The surface that this nanobody covered was made of a helix, a neighboring strand and the loops around them, including the tail end of the chain. It belonged to a bacterial protein, UPF0102 protein COS84_09590. Every structure here was computed, and every effect on binding is a prediction, with no measurement behind it.

The target sequence: MKKLKVRGKRKELGQKGEEAAALYLRRKGYKIIEQNYRYSRLGEIDLIAQEGKDLVFVEVKTRSSLSFAEPEEAVNYQKQKRIIKLAQGYLLNQKLDQVSCRFDVVSIIIDQGGKIKSIKLIRDAFGE

The starting nanobody: EVQLVESGGGLVQAGGSLRLSCVASGITVSSRWMAWYRQPPGNERDWVATIYRENTDYADSVKGRFTVSRDNAKNTLYLQMNSLEPEDTATYYCWDMRKTIWGQGTLVTVSS

Structure prediction before any mutation:
Amino acid sequence: MKKLKVRGKRKELGQKGEEAAALYLRRKGYKIIEQNYRYSRLGEIDLIAQEGKDLVFVEVKTRSSLSFAEPEEAVNYQKQKRIIKLAQGYLLNQKLDQVSCRFDVVSIIIDQGGKIKSIKLIRDAFGE
Amino acid sequence: EVQLVESGGGLVQAGGSLRLSCVASGITVSSRWMAWYRQPPGNERDWVATIYRENTDYADSVKGRFTVSRDNAKNTLYLQMNSLEPEDTATYYCWDMRKTIWGQGTLVTVSS
Repeated sequence: MKKLKVRGKRKELGQKGEEAAALYLRRKGYKIIEQNYRYSRLGEIDLIAQEGKDLVFVEVKTRSSLSFAEPEEAVNYQKQKRIIKLAQGYLLNQKLDQVSCRFDVVSIIIDQGGKIKSIKLIRDAFGE
Repeated sequence: EVQLVESGGGLVQAGGSLRLSCVASGITVSSRWMAWYRQPPGNERDWVATIYRENTDYADSVKGRFTVSRDNAKNTLYLQMNSLEPEDTATYYCWDMRKTIWGQGTLVTVSS
């Protein structure tokens, strides 16, 4: 395995995770509005969706089944700040007012063959 | 229902200070994601400061001069504004992210 192939596999893993998350959320009744929403140089929000009356900002965490890192982690605080700031930008750019919002996390484990081993949805995970 | 009421605006000379208040009802301000925005005359609303739990963040134009804080006992968000400049003239709004609710605003005018 060459070093470049390992790097490409990481990008491919993340893309597969995000695609799997979108499909999973649709099956749960979410209506996907945006994918990979960028705002300024702050980065991007993985998914923006409508679920019922809620506008939902979704962070997708994808990791390999071969990882021996700690169990599924919550989004760390610095990442939460960045995501929330991106969401503020979205709300202002879309001129949205009086809309209920929340932040969800989708945690996905994928094996070496690209097979989804698990998907966990954590509703209202942060941003209280 | 969520309501936000700003107060404390007024006319102040450049270099002066003001403290704005945002009294909340229908929510508890502690730990909650809240922000201050301002709308200069004839312009769009600009972000000023954000508070979430114990963390704060500020627009570059106000860093070191403005401080956001809250008083949980009074269910109130504050914006302490020091070293005011004429460019700080605006209507100031507090904002609740979860409900995307704005207050009615309080006018700050900074004179030369």

Residues are numbered sequentially along each chain, without an antibody numbering scheme. The target's helical face ran from Y77 to L92, presenting polar residues such as K81, K85 and Q88 among the hydrophobic I84, L91 and L92. A loop from L96 to S100 led into the strand at C101, and the tail carried the acidic D124 and E128.

At the start, the binder's CDR1 and CDR2 met the helix and the tail, CDR3 ran along the loop and strand, and several framework aromatics leaned against the helix. Each mutant was compared with the parent sequence, meaning the best design up to that point.

## Mutant 1: R32Q

Consider R32Q, in CDR1. Predicted affinity was neither raised nor lowered, and the parent stayed. The arginine had only grazed target E128, and the glutamine found no lasting partner. Some contacts shifted elsewhere, but this positive charge seemed to contribute little.

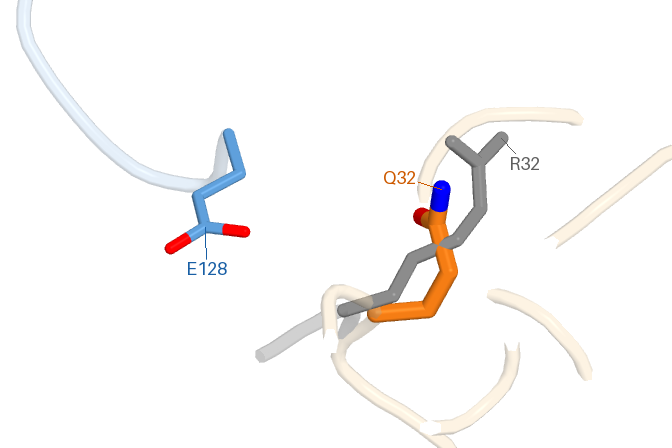
R32Q near target E128, with the old side chain in gray, the new one in orange and target residues in blue. Dashes in these pictures mark polar contacts in a single prediction; a bond that most other predictions lack is treated as absent in the text.

## Mutant 2: I101H

When I101H was introduced into CDR3, predicted binding declined sharply. The isoleucine had hardly reached target Q98, and the mutant could not be placed reliably on the target. So faint a contact did not explain the loss. Perhaps the isoleucine supported the shape of the binder's own loop.

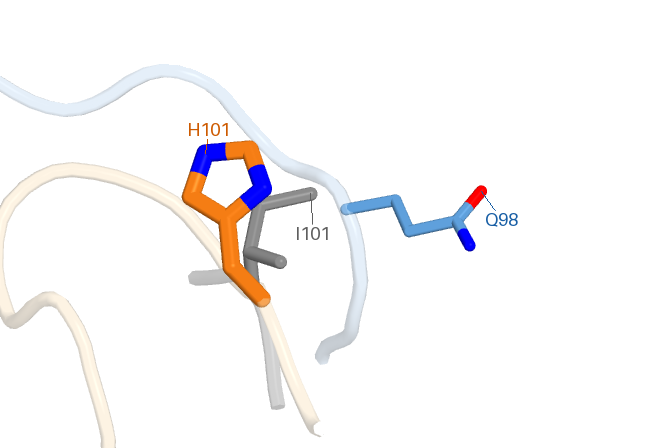
I101H laid onto the parent's pose, near target Q98.

## Mutant 3: T50I

Mutant T50I, in CDR2, gave no real change in computed affinity and was set aside. The threonine had hydrogen-bonded to target Q88, whereas the isoleucine rested against target K81 and I84. A polar contact was apparently traded for hydrophobic packing of similar worth.

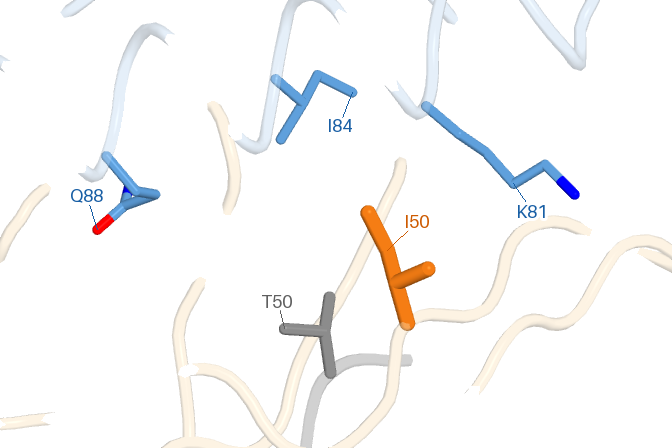
T50I with target K81, I84 and Q88.

## Mutant 4: A35R

Next came A35R, in CDR1, a large predicted step back from the parent. The alanine had just brushed target Q88, and with arginine no dependable complex emerged. A long, charged side chain probably had too little room between the binder's body and the target helix.

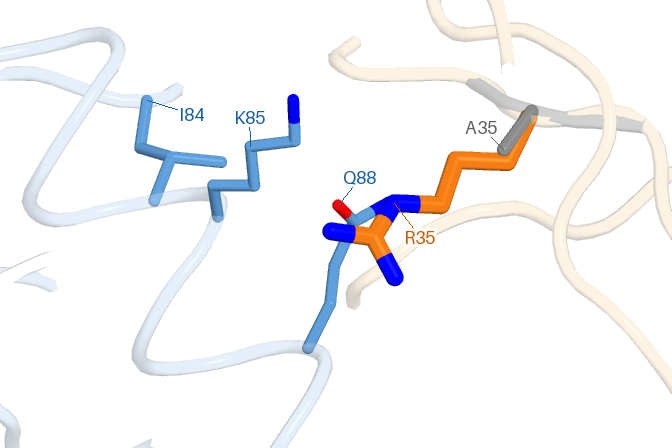
A35R laid onto the parent's pose, facing target I84, K85 and Q88.

## Mutant 5: T100V

Checked computationally, T100V in CDR3 looked like a wash, so the threonine stayed. Valine gave up the side-chain hydrogen bonds to the backbone of target Q98 and V99. It kept the main-chain bond to Q98 and the contact with target L91, and added packing against V99. The hydroxyl seemed dispensable when a side chain of the same shape took its place.

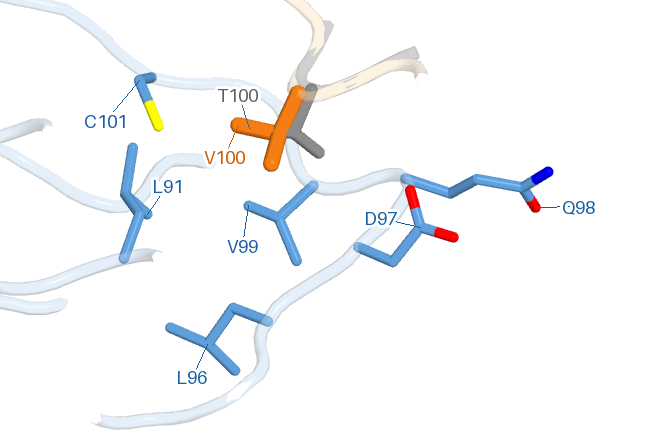
T100V beside target L91, Q98 and V99.

## Mutant 6: R98L

Now take R98L, also in CDR3, which greatly lowered predicted affinity. The arginine had formed a salt bridge with target D124 and hydrogen-bonded to the backbone of target C101. The leucine mutant had no trustworthy pose. Leucine could still offer main-chain bonds, which suggested that the charged side chain was what held this loop in place.

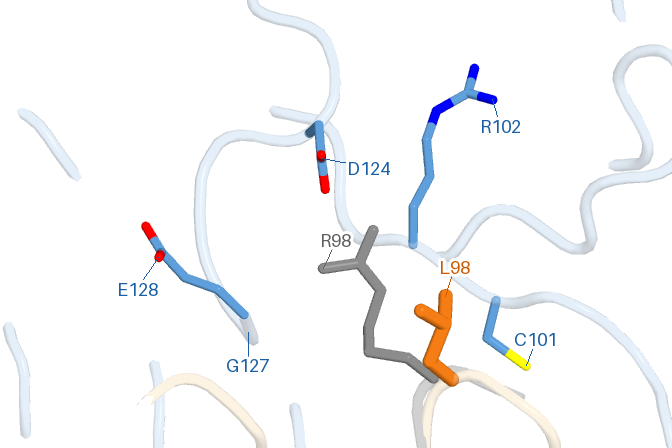
R98L laid onto the parent's pose, near target C101, D124 and E128.

## Mutant 7: W95Y+T100K

With W95Y+T100K in CDR3, modelled binding fell steeply. The tryptophan had covered target Q88 and L91, while the threonine had fitted between L91 and the target loop. The mutant's placement was uncertain. A smaller ring or a long, charged lysine could each have disturbed the packing around L91, and their effects could not be separated.

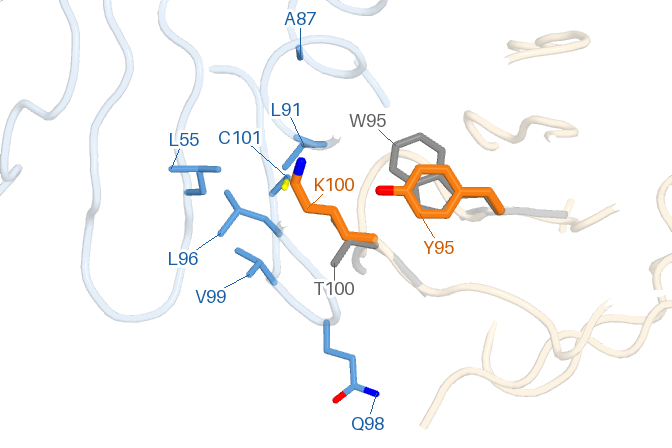
W95Y+T100K laid onto the parent's pose, around target L91, Q98 and V99.

## Mutant 8: R98T

Mutant R98T showed a large loss in predicted affinity. Like leucine, threonine could not replace the salt bridge to target D124, and again no convincing complex formed. With both a hydrophobic and a small polar replacement faring badly, arginine's reach and charge were the likely requirement.

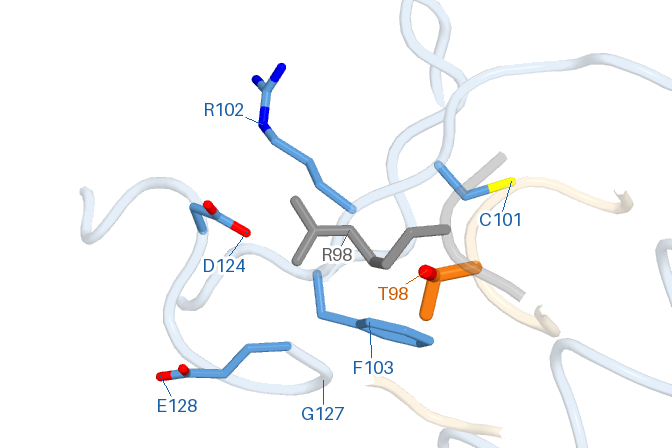
R98T laid onto the parent's pose, near target C101, R102 and D124.

## Mutant 9: Y52P+T100Y

The pair Y52P+T100Y was a predicted regression from the parent. In CDR2, Y52 had lain against target Y77, I84 and G127 and hydrogen-bonded to Q80. Proline removed that ring and constrained the backbone, while tyrosine added bulk at binder position 100. No reliable pose resulted, and either substitution might have been responsible.

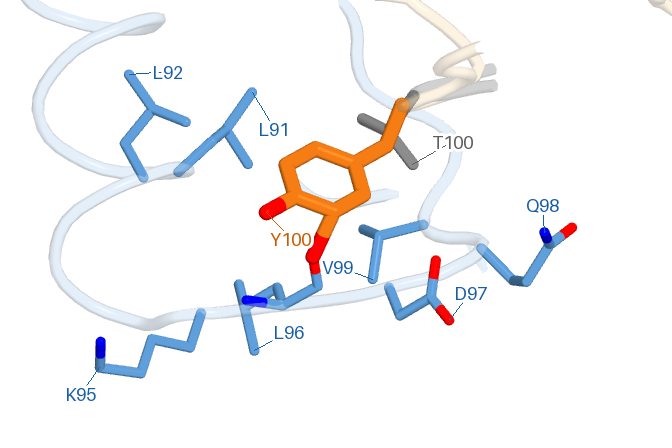
T100Y beside target L91, L96, Q98 and V99.

## Mutant 10: W33Y

Run through the calculation, W33Y in CDR1 looked like an upgrade. Tyrosine preserved the tryptophan's packing against target I84 and Q88 and its main-chain bond to target E128, and it added a hydrogen bond to Q88. Binder W95 also gained contact with target L92. A ring with a hydroxyl seemed well suited to this partly hydrophobic, partly polar patch. This mutant became the parent sequence.

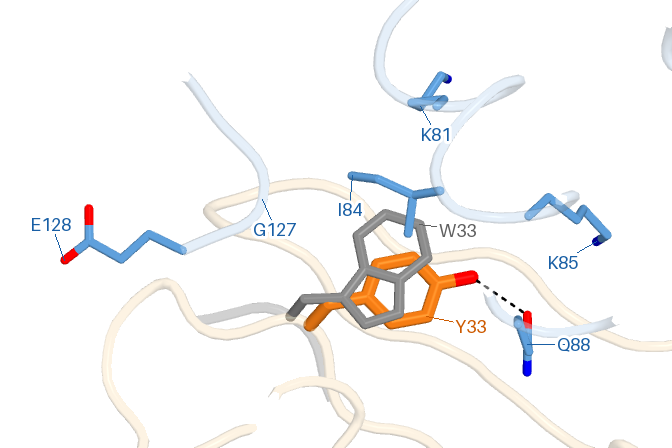
W33Y among target I84, Q88 and E128.

## Mutant 11: S31R

Consider S31R, in CDR1, which left predicted affinity about where it was. The serine had touched target E128, and the arginine added a salt bridge to it. An exposed ion pair often gains little over contact with water, which may have been the case here. The parent was unchanged.

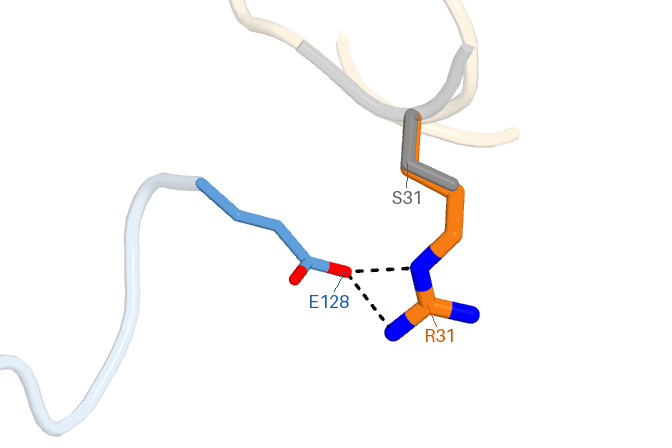
S31R next to target E128.

## Mutant 12: R98L

When R98L was made in the Y33 parent, predicted binding again dropped heavily. Here the arginine had lain against target R102 and E128, besides bonding to C101 and D124. The leucine mutant had no credible placement, so the gain in CDR1 evidently could not compensate.

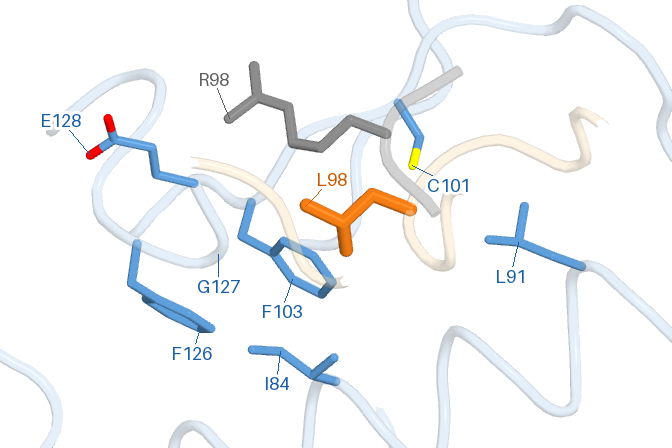
R98L laid onto the parent's pose, near target C101, F103 and E128.

## Mutant 13: A35R

Mutant A35R, on this same parent, suffered a large loss in computed affinity. The alanine's light touch on target Q88 once more gave way to an uncertain complex. Crowding remained the plausible reason: a residue that makes little contact need not have spare room around it.

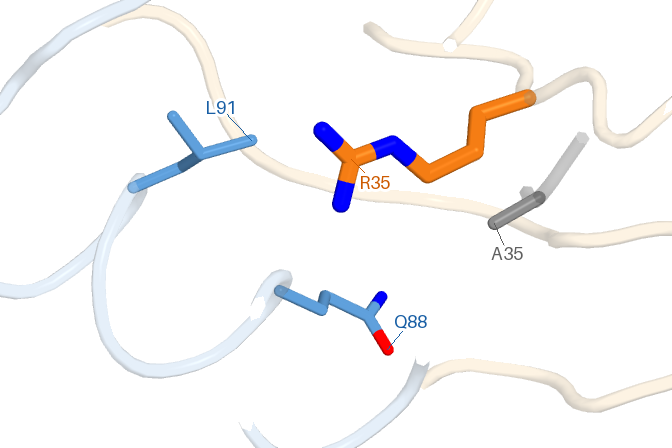
A35R near target Q88 and L91.

## Mutant 14: S31R+N55S

Then came S31R+N55S, a predicted improvement on the parent. In CDR2, N55 had contacted and hydrogen-bonded to target Y77. The shorter serine stayed against Y77, bonding to it through the backbone, and also gained packing and a hydrogen bond with target K81. Binder R31 only skimmed target E128.

Since S31R alone had been neutral on this parent, N55S was the likelier source of the gain, although it was never tested alone. Both substitutions entered the parent sequence.

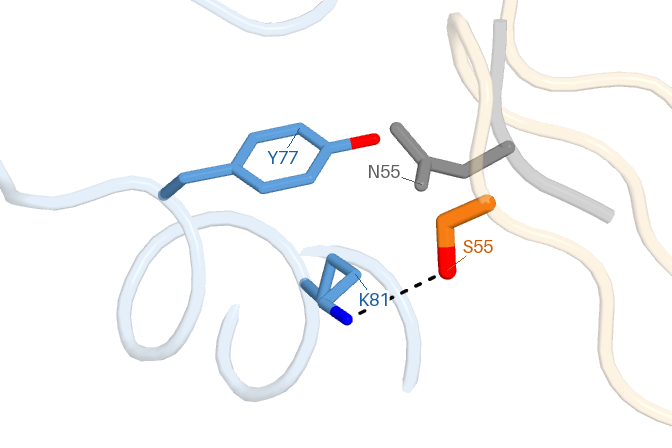
N55S with target Y77 and K81.

## Mutant 15: R31Y+T100M

In the calculation, R31Y+T100M looked like a major downgrade. Tyrosine, like arginine, scarcely met target E128. Methionine reached target L96 and V99 but lost the threonine's side-chain hydrogen bonds. Meanwhile, binder W95 and W102 lost hold of target L92, and binder K99 lost its main-chain bond to target V99.

Valine had managed without the hydroxyl, so methionine's length may have displaced CDR3, though a role for R31Y could not be excluded.

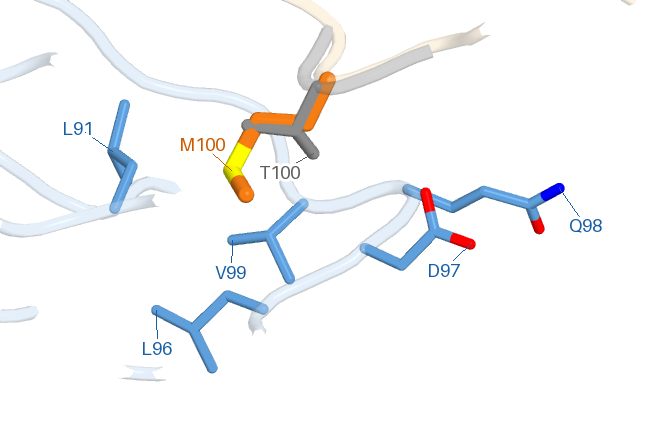
T100M against target L91, L96, D97 and V99.

## Mutant 16: M97L

Take M97L, in CDR3, which raised predicted affinity. The methionine had sat among target I84, L91 and F103, where helix met strand. Leucine kept those contacts and added one with target Q88. Its branched, less flexible side chain probably filled this hydrophobic hollow more snugly. It was carried into the parent sequence.

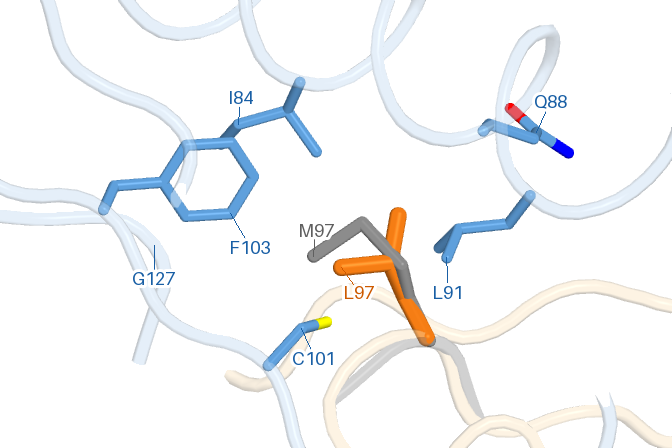
M97L among target I84, Q88, L91 and F103.

## Mutant 17: Y52Q

Once Y52Q was introduced, modelled binding declined severely. The tyrosine had spanned target Y77, K81, I84 and G127, hydrogen-bonding to Q80 and the backbone of G127. Glutamine made only glancing contacts, and even binder L97 drew away from target I84 and L91. The broad ring appeared to brace the binder between helix and tail in a way that polarity alone could not.

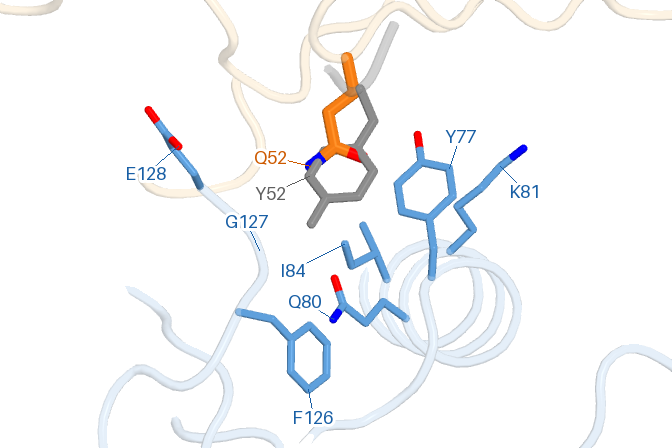
Y52Q amid target Y77, Q80, K81, I84 and G127.

## Mutant 18: S55G

Mutant S55G gave a loss in predicted affinity. Glycine forfeited the hydrogen bond to target K81 and kept only a faint contact with target Y77. Binder E54 moved onto Y77, but binder Y33 lost its bonds to target Q88 and E128. The serine may have steadied CDR2, and with it the neighboring CDR1.

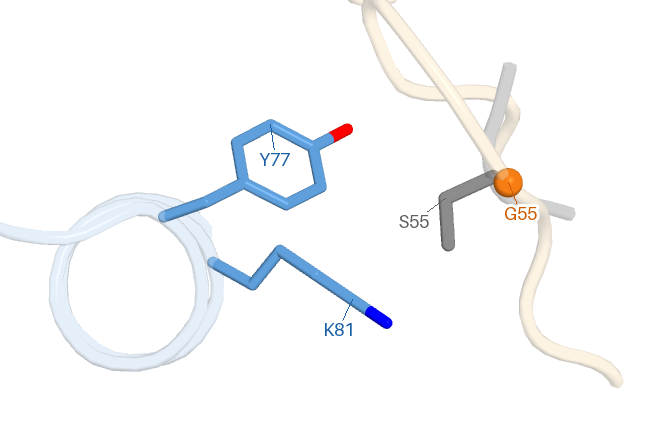
S55G near target Y77 and K81.

## Mutant 19: R53I

With R53I, in CDR2, predicted binding was level with the parent, which was retained. Isoleucine still leaned on target Y77 but gave up the salt bridge to target E128. As at binder position 31, pairing with that glutamate seemed to be worth little.

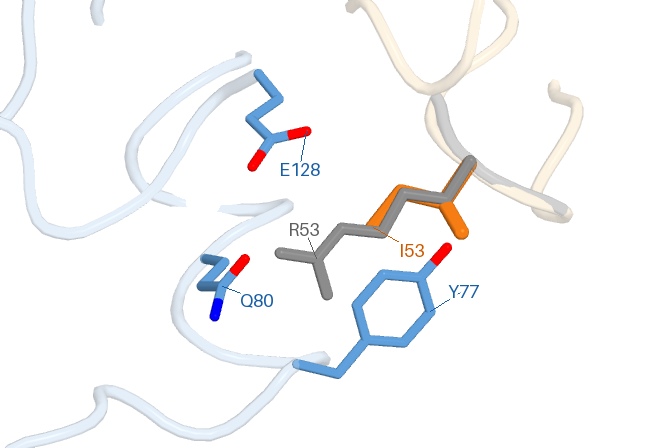
R53I with target Y77, Q80 and E128.

## What the predictions favored

The best design carried S31R+W33Y+N55S+M97L. Its predicted binding was far better than that of the starting nanobody, and its interface was modelled with confidence.

The final sequence: EVQLVESGGGLVQAGGSLRLSCVASGITVSRRYMAWYRQPPGNERDWVATIYRESTDYADSVKGRFTVSRDNAKNTLYLQMNSLEPEDTATYYCWDLRKTIWGQGTLVTVSS

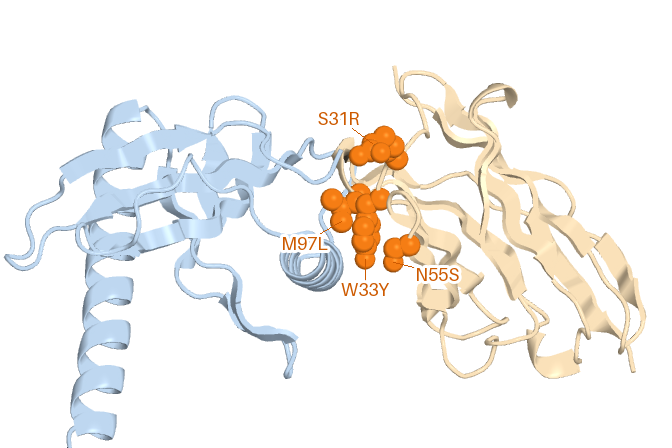
The final complex, with the target in pale blue, the binder in pale orange and the side chains that differ from the start as orange spheres.

Along the target helix, the predictions favored side chains that combined packing with hydrogen bonding. The binder did best with tyrosine at 33 for target I84 and Q88, tyrosine at 52 between target Y77 and G127, and serine at 55 beside target K81. Leucine at binder position 97 suited the hollow lined by target I84, L91 and F103. Binder Y37, W95 and W102 covered target L92, though none was tested by itself.

At the target's loop and strand, the predictions favored a CDR3 that paired backbone to backbone, with arginine at 98 reaching target D124 and a compact threonine or valine at 100. Salt bridges to target E128 appeared optional.

The changes to avoid were arginine at binder position 35, histidine at 101, glycine at 55, and loss of the ring at 52 or the arginine at 98. Large side chains at 100 were also suspect, although they appeared only in double mutants.